# Designing a nanobody against a HicA family toxin

The target is a type II toxin-antitoxin system HicA family toxin from Oscillatoriales.

Target sequence: MPTSGFYKLPELDLSDIAIEDVINYVTNHGWKPSKNHSSHLLIFDGPVDNYGEPIRLVLPTNHNYTDAELRMTEAIDLLANVEERDHQEILESLKEIQKQYVSN

Starting nanobody, numbered sequentially: EVQLVESGGGLVQPGGSLRLSCTASGMDNVIFAMGWYRQAPGNQRELAATIYLMEGPKYADSVKGRFTISRDKNTVYLQMNSLKPEDTAVYYCHLALALSWDDVEEYWGQGTQVTVSS

Structure prediction before any mutation:
């Protein structure tokens, strides 16, 4: 089980980040849609952990759900930790994906 | 309530061009797919072009190289070049909103007529 109960999540400015930006980002980085699905969530499987289980990234399907901001923050925090990058670097990468998506 | 507003159809000569647009409003769900299907009289509705989440644009073989689909937020555009009489059809905007990886909610526009004739 994750230890997030003792870990304070960062305060991130998500106002310019769409759920689709994160989806496109993780897809480009080898994450795959999880075979396990839940209503109103989009779940990805990433690299396996030390126990052989894929690390899971959980995204909301809708920006306006009560838990959407929390799930987006948790997802970005997970990416920063997995990739060993600063949260701002992840946010900048997400904004770069957004520009490529819009111009296509 | 989800609404799709289509525009850009009309009558054009063979070899001509048209640009279709469709704007979706009234939803906040992730868009799984957005694009265009078409239906000629007496035929079944078929894919023309769509943009899928994660996989990008996909085209019917019959329109590859002539049609270009693009998306700007909640608006999708279909640039149709080198039009042929066999492209004559009603073009329907299609929207699929993601509820999970295995479940979508689909919406269709009212259709716009494209007629390619001399």
């Amino acid at each position: 089980m994750p230890t997030s109960g003792f870990y304070k999540l960062p305060e991130l400015d998500l106002s310019d980040i769409a759920i689709e930006d994160v989806i496109n980002y993780v897809t480009n980085h080898g994450w795959k849609p999880s075979k396990n699905h839940s209503s109103h969530l989009l779940i990805f499987d990433g690299p396996v952990d030390n126990y052989g289980e894929p690390i899971r990234l959980v995204l909301p399907t809708n920006h306006n759900y009560t838990d959407a901001e929390l799930r987006m923050t948790e997802a970005i925090d997970l990416l920063a930790n997995v990739e060993e990058r600063d949260h701002q670097e992840i946010l900048e990468s997400l904004k770069e994906i957004q520009k490529q998506y819009v111009s296509n | 309530e989800v609404q799709l507003v289509e525009s850009g159809g009309g009558l054009v000569q063979p070899g001509g061009s048209l640009r279709l647009s469709c704007t979706a409003s009234g939803m906040d769900n992730v868009i799984f797919a957005m694009g265009w299907y078409r239906q000629a009289p007496g035929n079944q509705r078929e894919l023309a072009a769509t943009i899928y989440l994660m996989e990008g644009p996909k085209y019917a073989d019959s329109v590859k190289g002539r049609f270009t689909i693009s998306r700007d937020k909640n608006t999708v555009y279909l640039q149709m070049n080198s039009l042929k009489p066999e492209d004559t059809a009603v073009y329907y905007c299609h929207l699929a909103l993601a509820l999970s990886w295995d479940d979508v909610e689909e919406y269709w526009g009212q259709g716009t007529q494209v007629t390619v004739s001399s």

Every structure and binding outcome here is a computational prediction, and none comes from an experiment.

## CDR1 and the CDR3 tryptophan

The first variant is N29R/V30A/S100T. The binder's Asn29 hydrogen-bonds to target Asn62, Val30 packs against target Ile19, Glu20, Leu42 and Thr61, and Ser100 only grazes the surface. The complex is predicted to be far less tight than with the starting design, our reference. No reliable pose emerges. Shrinking Val30 may cost hydrophobic packing, but any of the replacements could be responsible.

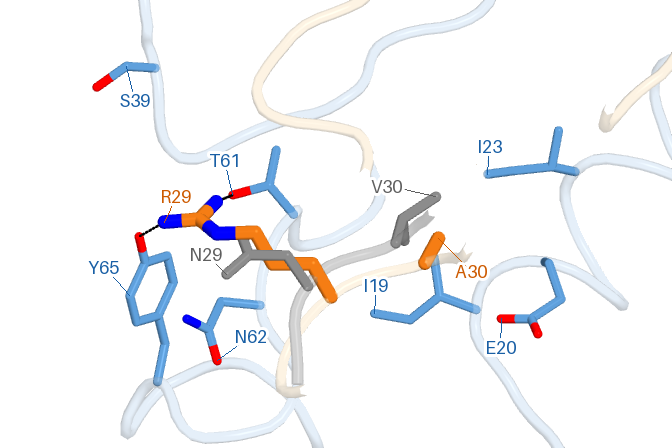
V30A and N29R near target Ile19, Glu20, Thr61 and Asn62, with old side chains gray, new ones orange and target residues blue. Only one of the repeated predictions is pictured each time, with dashes for its possible hydrogen bonds; some don't hold up in repeat predictions, and the text doesn't count them.

W101V replaces a binder tryptophan that lies against target Pro33, Leu42, Ile43 and Phe44 and hydrogen-bonds to the Ile43 backbone. Taken on its own, it appears binding-neutral in the model. Valine loses the hydrogen bond but reaches the same residues, so a smaller hydrophobic group may suffice in this setting.

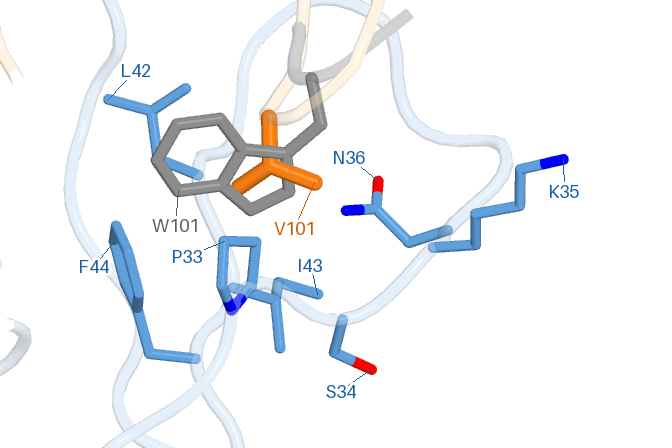
W101V beside target Pro33, Leu42, Ile43 and Phe44.

W101F puts a different aromatic ring on that patch. The prediction places it level with the reference. Phenylalanine keeps the packing and adds target His37, again without the hydrogen bond, suggesting that nonpolar contact matters more here. Trp101 stays.

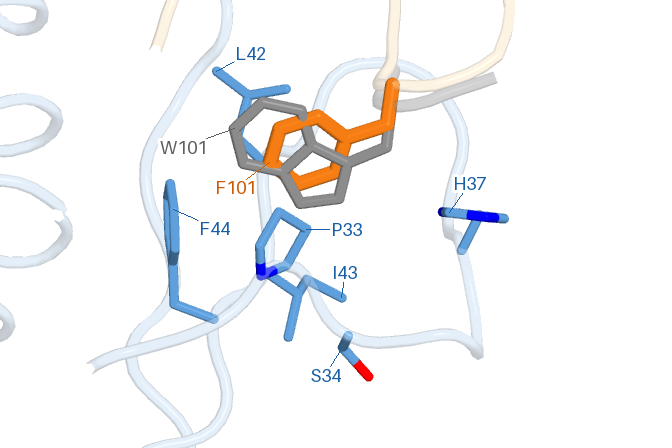
W101F beside target Pro33, His37, Leu42 and Phe44.

D28E/V30S/S100D changes the binder's Asp28, which hydrogen-bonds to target Asn64, along with the well-packed Val30 and lightly engaged Ser100. Binding is expected to fall far below the reference, and the model finds no convincing pose. Serine seems a poor match for target Ile19 and Leu42, although its effect isn't isolated.

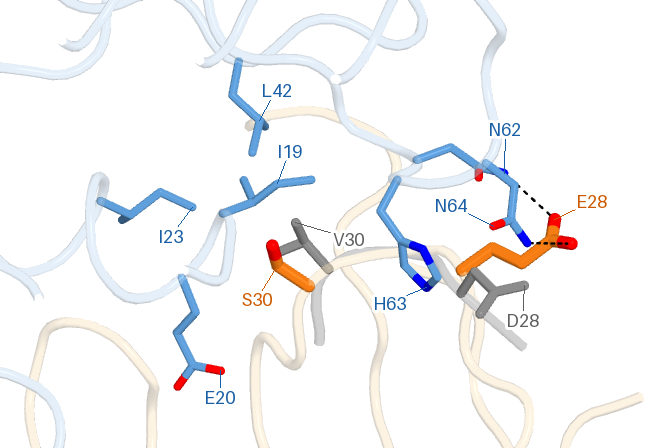
V30S and D28E near target Ile19, Leu42, His63 and Asn64.

N29Q/L53Y/S100Q enlarges the binder's Asn29, Ser100 and Leu53, the last of which rests on target Glu20 and Ile23. I'd call it a heavy loser for predicted binding. Crowding is plausible, but there is no dependable pose to check. The starting design remains the reference.

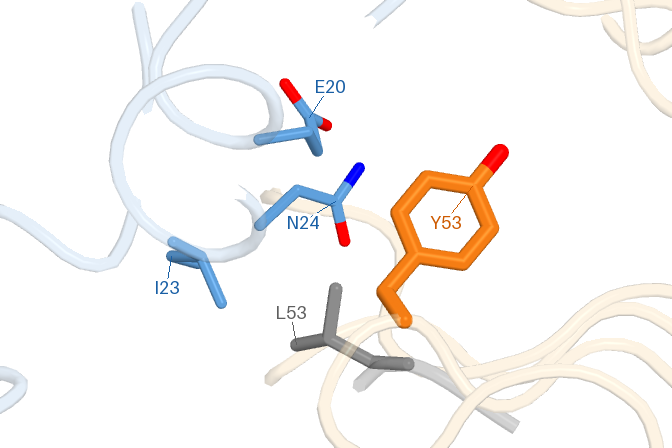
L53Y beside target Glu20, Ile23 and Asn24.

## CDR2 and its partners

In Y52I/Y59L/D102L, neither binder tyrosine has a steady target contact to give up, while Asp102 hydrogen-bonds to target His37. Here's the deal: this variant is predicted to bind better, and it becomes the reference.

Leu102 still packs on His37, Ile52 makes no steady contact, and Leu59 just brushes target Ser103. The gains lie elsewhere. The binder's Met54 forms a backbone hydrogen bond to target Asn24, Pro57 packs on Ser103, and framework Ile69 pairs with the Ser103 backbone, although Asp28 loses its bond to Asn64. Removing the bulky rings may let the target's C-terminal tail settle against the nanobody, but no single replacement can take the credit.

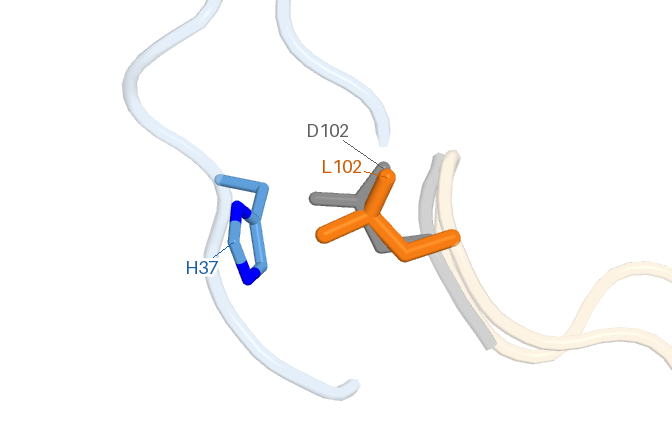
D102L beside target His37.

I51L rearranges a binder side chain that packs against target Tyr101. The computed complex is less tight than the reference. Leucine hardly reaches the ring, suggesting that isoleucine's branching near the backbone places its carbons better. Equal size and hydrophobicity don't guarantee equal fit.

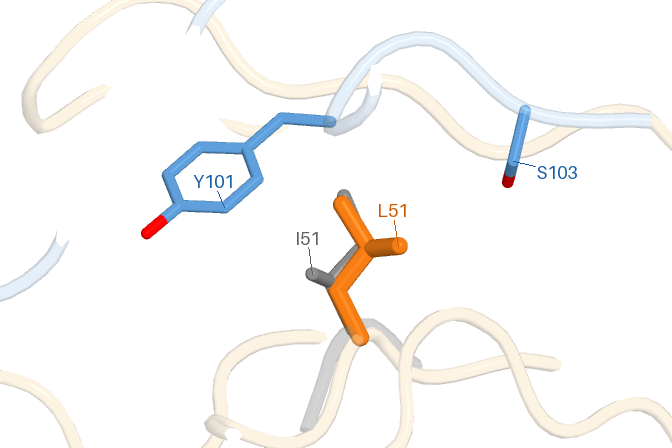
I51L near target Tyr101 and Ser103.

M54F/W101V alters neighboring binder contacts: Met54 spans target Ile23, Thr27, Pro33 and Phe44, and Trp101 shares the last two. Together, the replacements appear to strongly disfavor binding in the model, leaving no trustworthy pose. W101V was tolerated earlier, which casts suspicion on a rigid ring replacing flexible methionine. That test used a different background, though, and the two changes may compound each other.

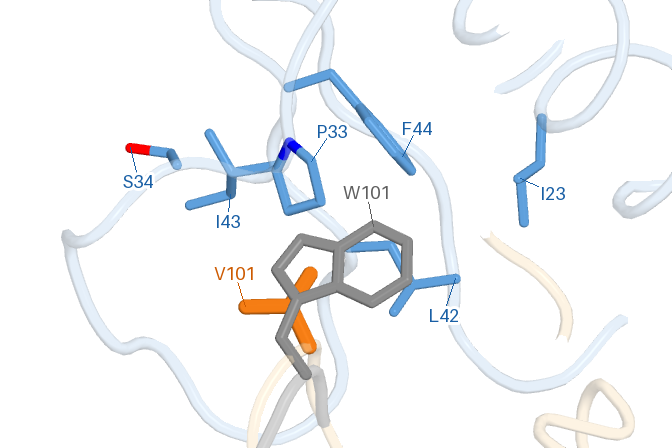
W101V near target Ile23, Pro33, Leu42 and Phe44.

N29S/M54L shortens the same methionine, along with the binder's Asn29, which now only skims the target around Asn62. The prediction puts it far below the reference. Ser29 hydrogen-bonds to Asn62, but Leu54 keeps only Ile23 and Thr27, and the Pro57 and Ile69 contacts with target Ser103 disappear. Methionine's reach and flexibility may be what let it bridge this surface, though Ser29 could share the blame.

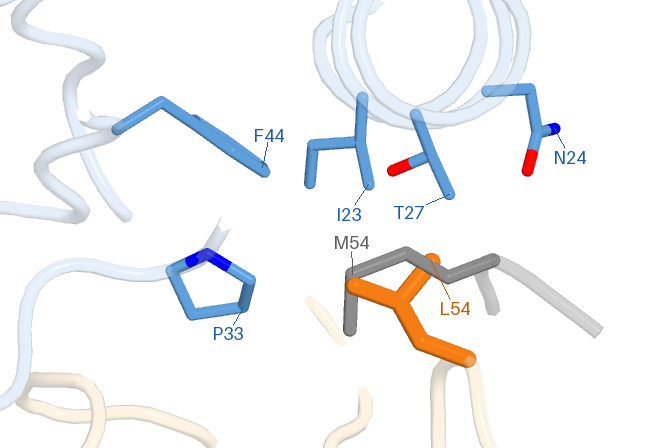
M54L near target Ile23, Thr27, Pro33 and Phe44.

I31R/I51Y/W101F changes the binder's Ile31, whose backbone hydrogen-bonds to target Glu20, plus Ile51 on target Tyr101 and Trp101 on the Leu42 patch. Binding is expected to drop sharply, and no credible pose is found. Since W101F was neutral in the starting design, the larger residues at 31 and 51 are the likelier causes. The reference is still Y52I/Y59L/D102L.

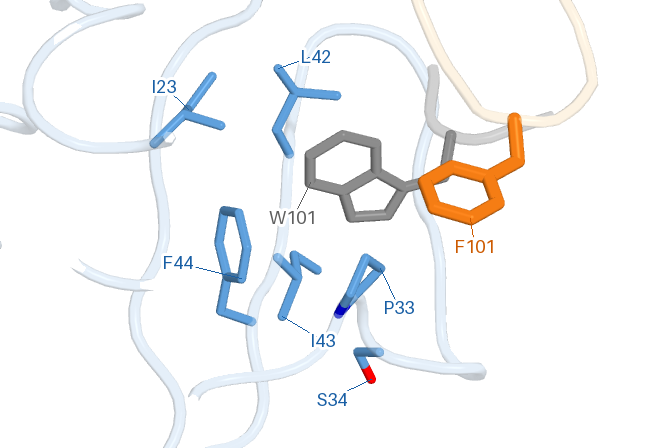
W101F, with the variant laid onto the earlier design's pose, near target Pro33, Leu42 and Phe44.

## CDR1 at the target's His63 loop

D28G/F32M/L102D starts from a binder Asp28 that packs on target Asn64 and pairs backbones with His63. Phe32 has no steady contact, and Leu102 leans on target His37. I'd call this one neutral for predicted binding, so the reference stands. Gly28 keeps the backbone bond and Asp102 regains its bond to His37, while Met54 loses its bond to target Asn24. Opposing effects could be cancelling.

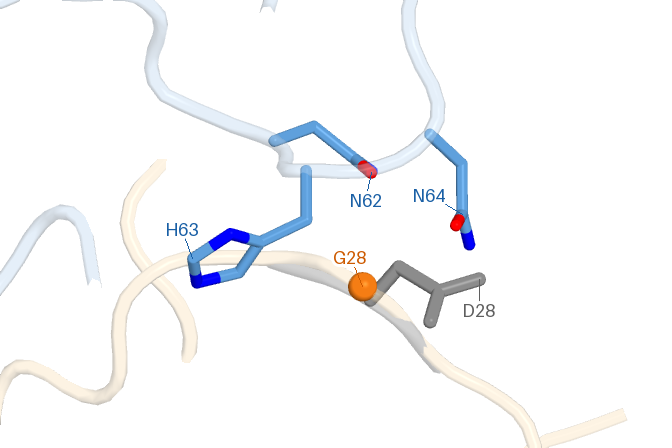
D28G beside target Asn62, His63 and Asn64.

Next comes D28G alone, removing the side chain that touches target Asn64. This time the story is better predicted binding, and Gly28 is carried forward. The His63 backbone bond remains and nothing new appears, so contacts don't explain the gain. Glycine may ease the loop's geometry or remove an unhelpful charge. The result also implies that F32M and L102D together offset this benefit in the previous variant.

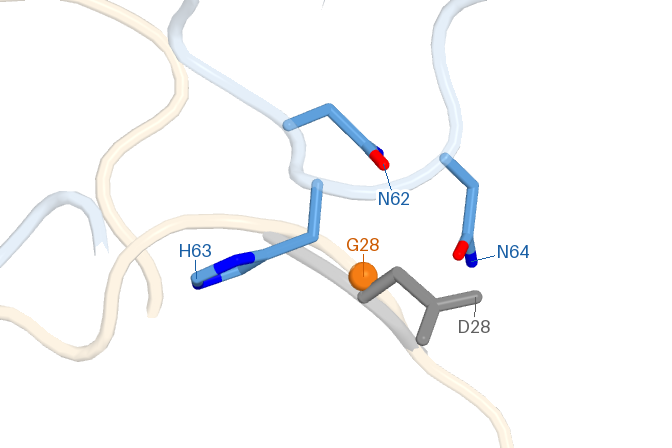
D28G on its own, beside target Asn62, His63 and Asn64.

G28N/W101V gives the binder's position 28 a side chain again and trims Trp101, which now covers target Ile23, Pro33, Leu42 and Phe44. The complex is predicted to be much less tight than the reference. Asn28 adds a hydrogen bond to target His63, but Val101 holds only Pro33 and Leu42. The binder's Asn29 and Val30 also lose contacts. Valine's earlier tolerance may not transfer to this background, or losing glycine may disturb CDR1.

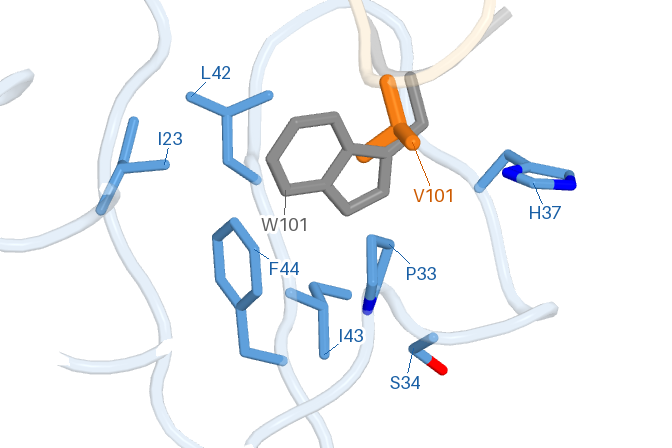
W101V near target Ile23, Pro33, Leu42 and Phe44.

## Around the target's Leu42 and Thr61

V30I/L53F/S100N enlarges the binder's Val30, nestled among target Ile19, Glu20, Ile23, Leu42 and Thr61. It also enlarges Leu53, on Glu20 and Ile23, and Ser100, loosely near target Ser38. The combination appears to strongly disfavor binding in the model. Phe53 reaches target Asn24 and Asn100 bonds to the Ser38 backbone, but the pose shifts. The binder's Ile31 and Met54 lose backbone hydrogen bonds, and Ile51 leaves target Tyr101. Added bulk probably displaces more than it gains.

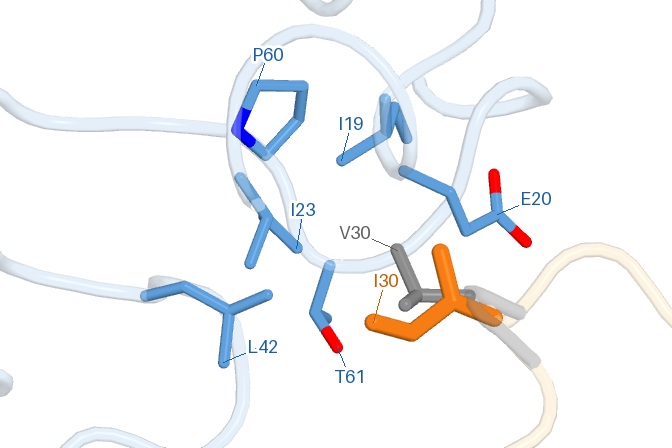
V30I near target Ile19, Glu20, Ile23, Leu42 and Thr61.

V30I/P57L/A98D changes Val30 again, together with the binder's Pro57, on target Ser103, and Ala98, which scarcely meets target Thr61. Modelling places it below the reference. Ile30 packs on fewer residues than valine did, Leu57 contacts target Tyr101 instead, and binder Arg71 loses its backbone pairing with Tyr101. Trp101 also loses its bond to target Ile43. Asp98 brings a charge near hydrophobic target Leu42, another possible cost.

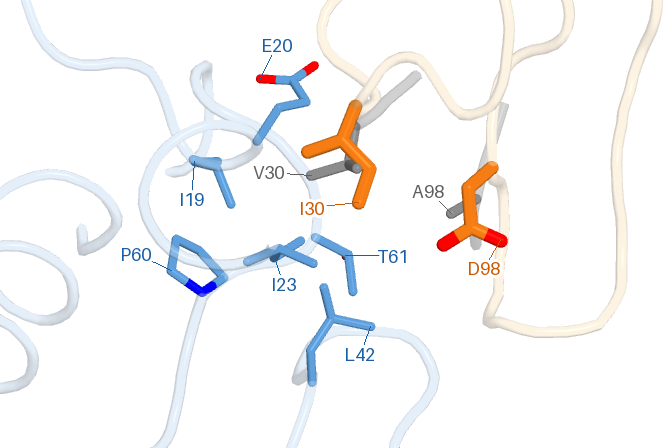
V30I and A98D near target Ile19, Glu20, Leu42 and Thr61.

L59V/A98L replaces two marginal binder contacts, Leu59 by target Ser103 and Ala98 by target Thr61. Binding is expected to increase, and both replacements are kept. Val59 remains peripheral, while Leu98 packs on target Leu42 and Pro57 gains target Gln100. Val30 gives up Leu42, and Met54 gives up target Pro33. The new leucine-to-leucine contact is an appealing explanation, though L59V may contribute.

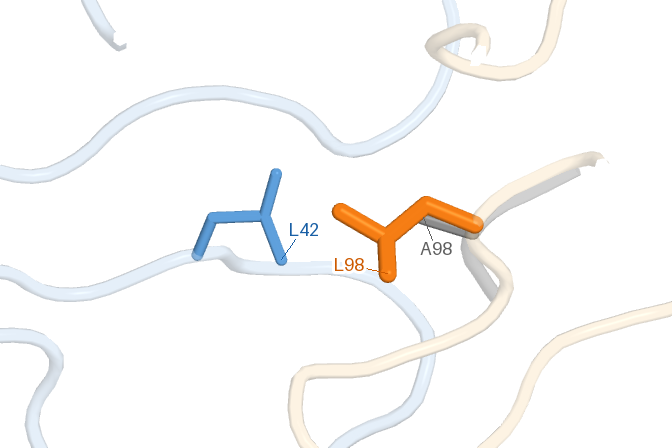
A98L beside target Leu42.

## What this target wants

The best design overall is this last one, carrying D28G/Y52I/Y59V/A98L/D102L. It has a confidently modelled interface and is predicted to bind far better than the start.

Final sequence: EVQLVESGGGLVQPGGSLRLSCTASGMGNVIFAMGWYRQAPGNQRELAATIILMEGPKVADSVKGRFTISRDKNTVYLQMNSLKPEDTAVYYCHLALLLSWLDVEEYWGQGTQVTVSS

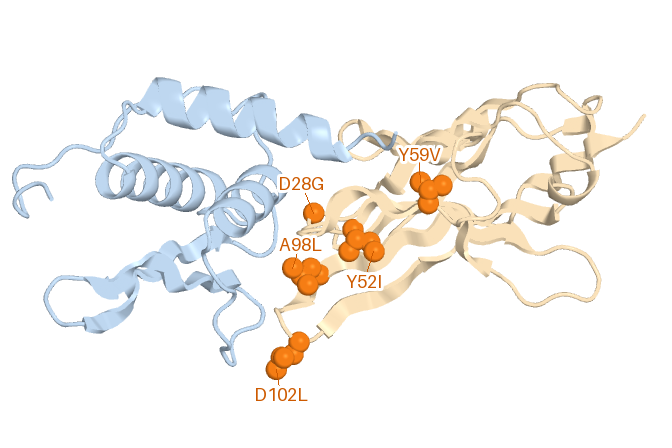
The final complex, with the target pale blue, the binder pale orange and side chains that differ from the start as orange spheres.

The predictions favor a closely fitted hydrophobic core. The binder's Val30, Leu53 and Met54 cover the target helix around Ile23, while Leu98 and Trp101 meet the Leu42 strand. Compact valine at 30 and flexible methionine at 54 look worth keeping. Position 101 accepted other hydrophobic residues in the starting design, but tryptophan is the safer choice.

At the edges, they favor glycine at binder position 28, isoleucine at 51 against target Tyr101, and aliphatic residues at 52, 59 and 102, though those three were never isolated. Backbone hydrogen bonds tie CDR1 to target Thr61 and His63, and framework Ile69 and Arg71 to the target's tail. Arg71 also forms a salt bridge with target Glu20.

The predictions argue against added bulk at binder positions 30, 53 and 54, and against polar or charged groups at 30 and 98, with the caveat that these were tested only in combinations. An extra hydrogen bond is unlikely to repay the loss of close packing.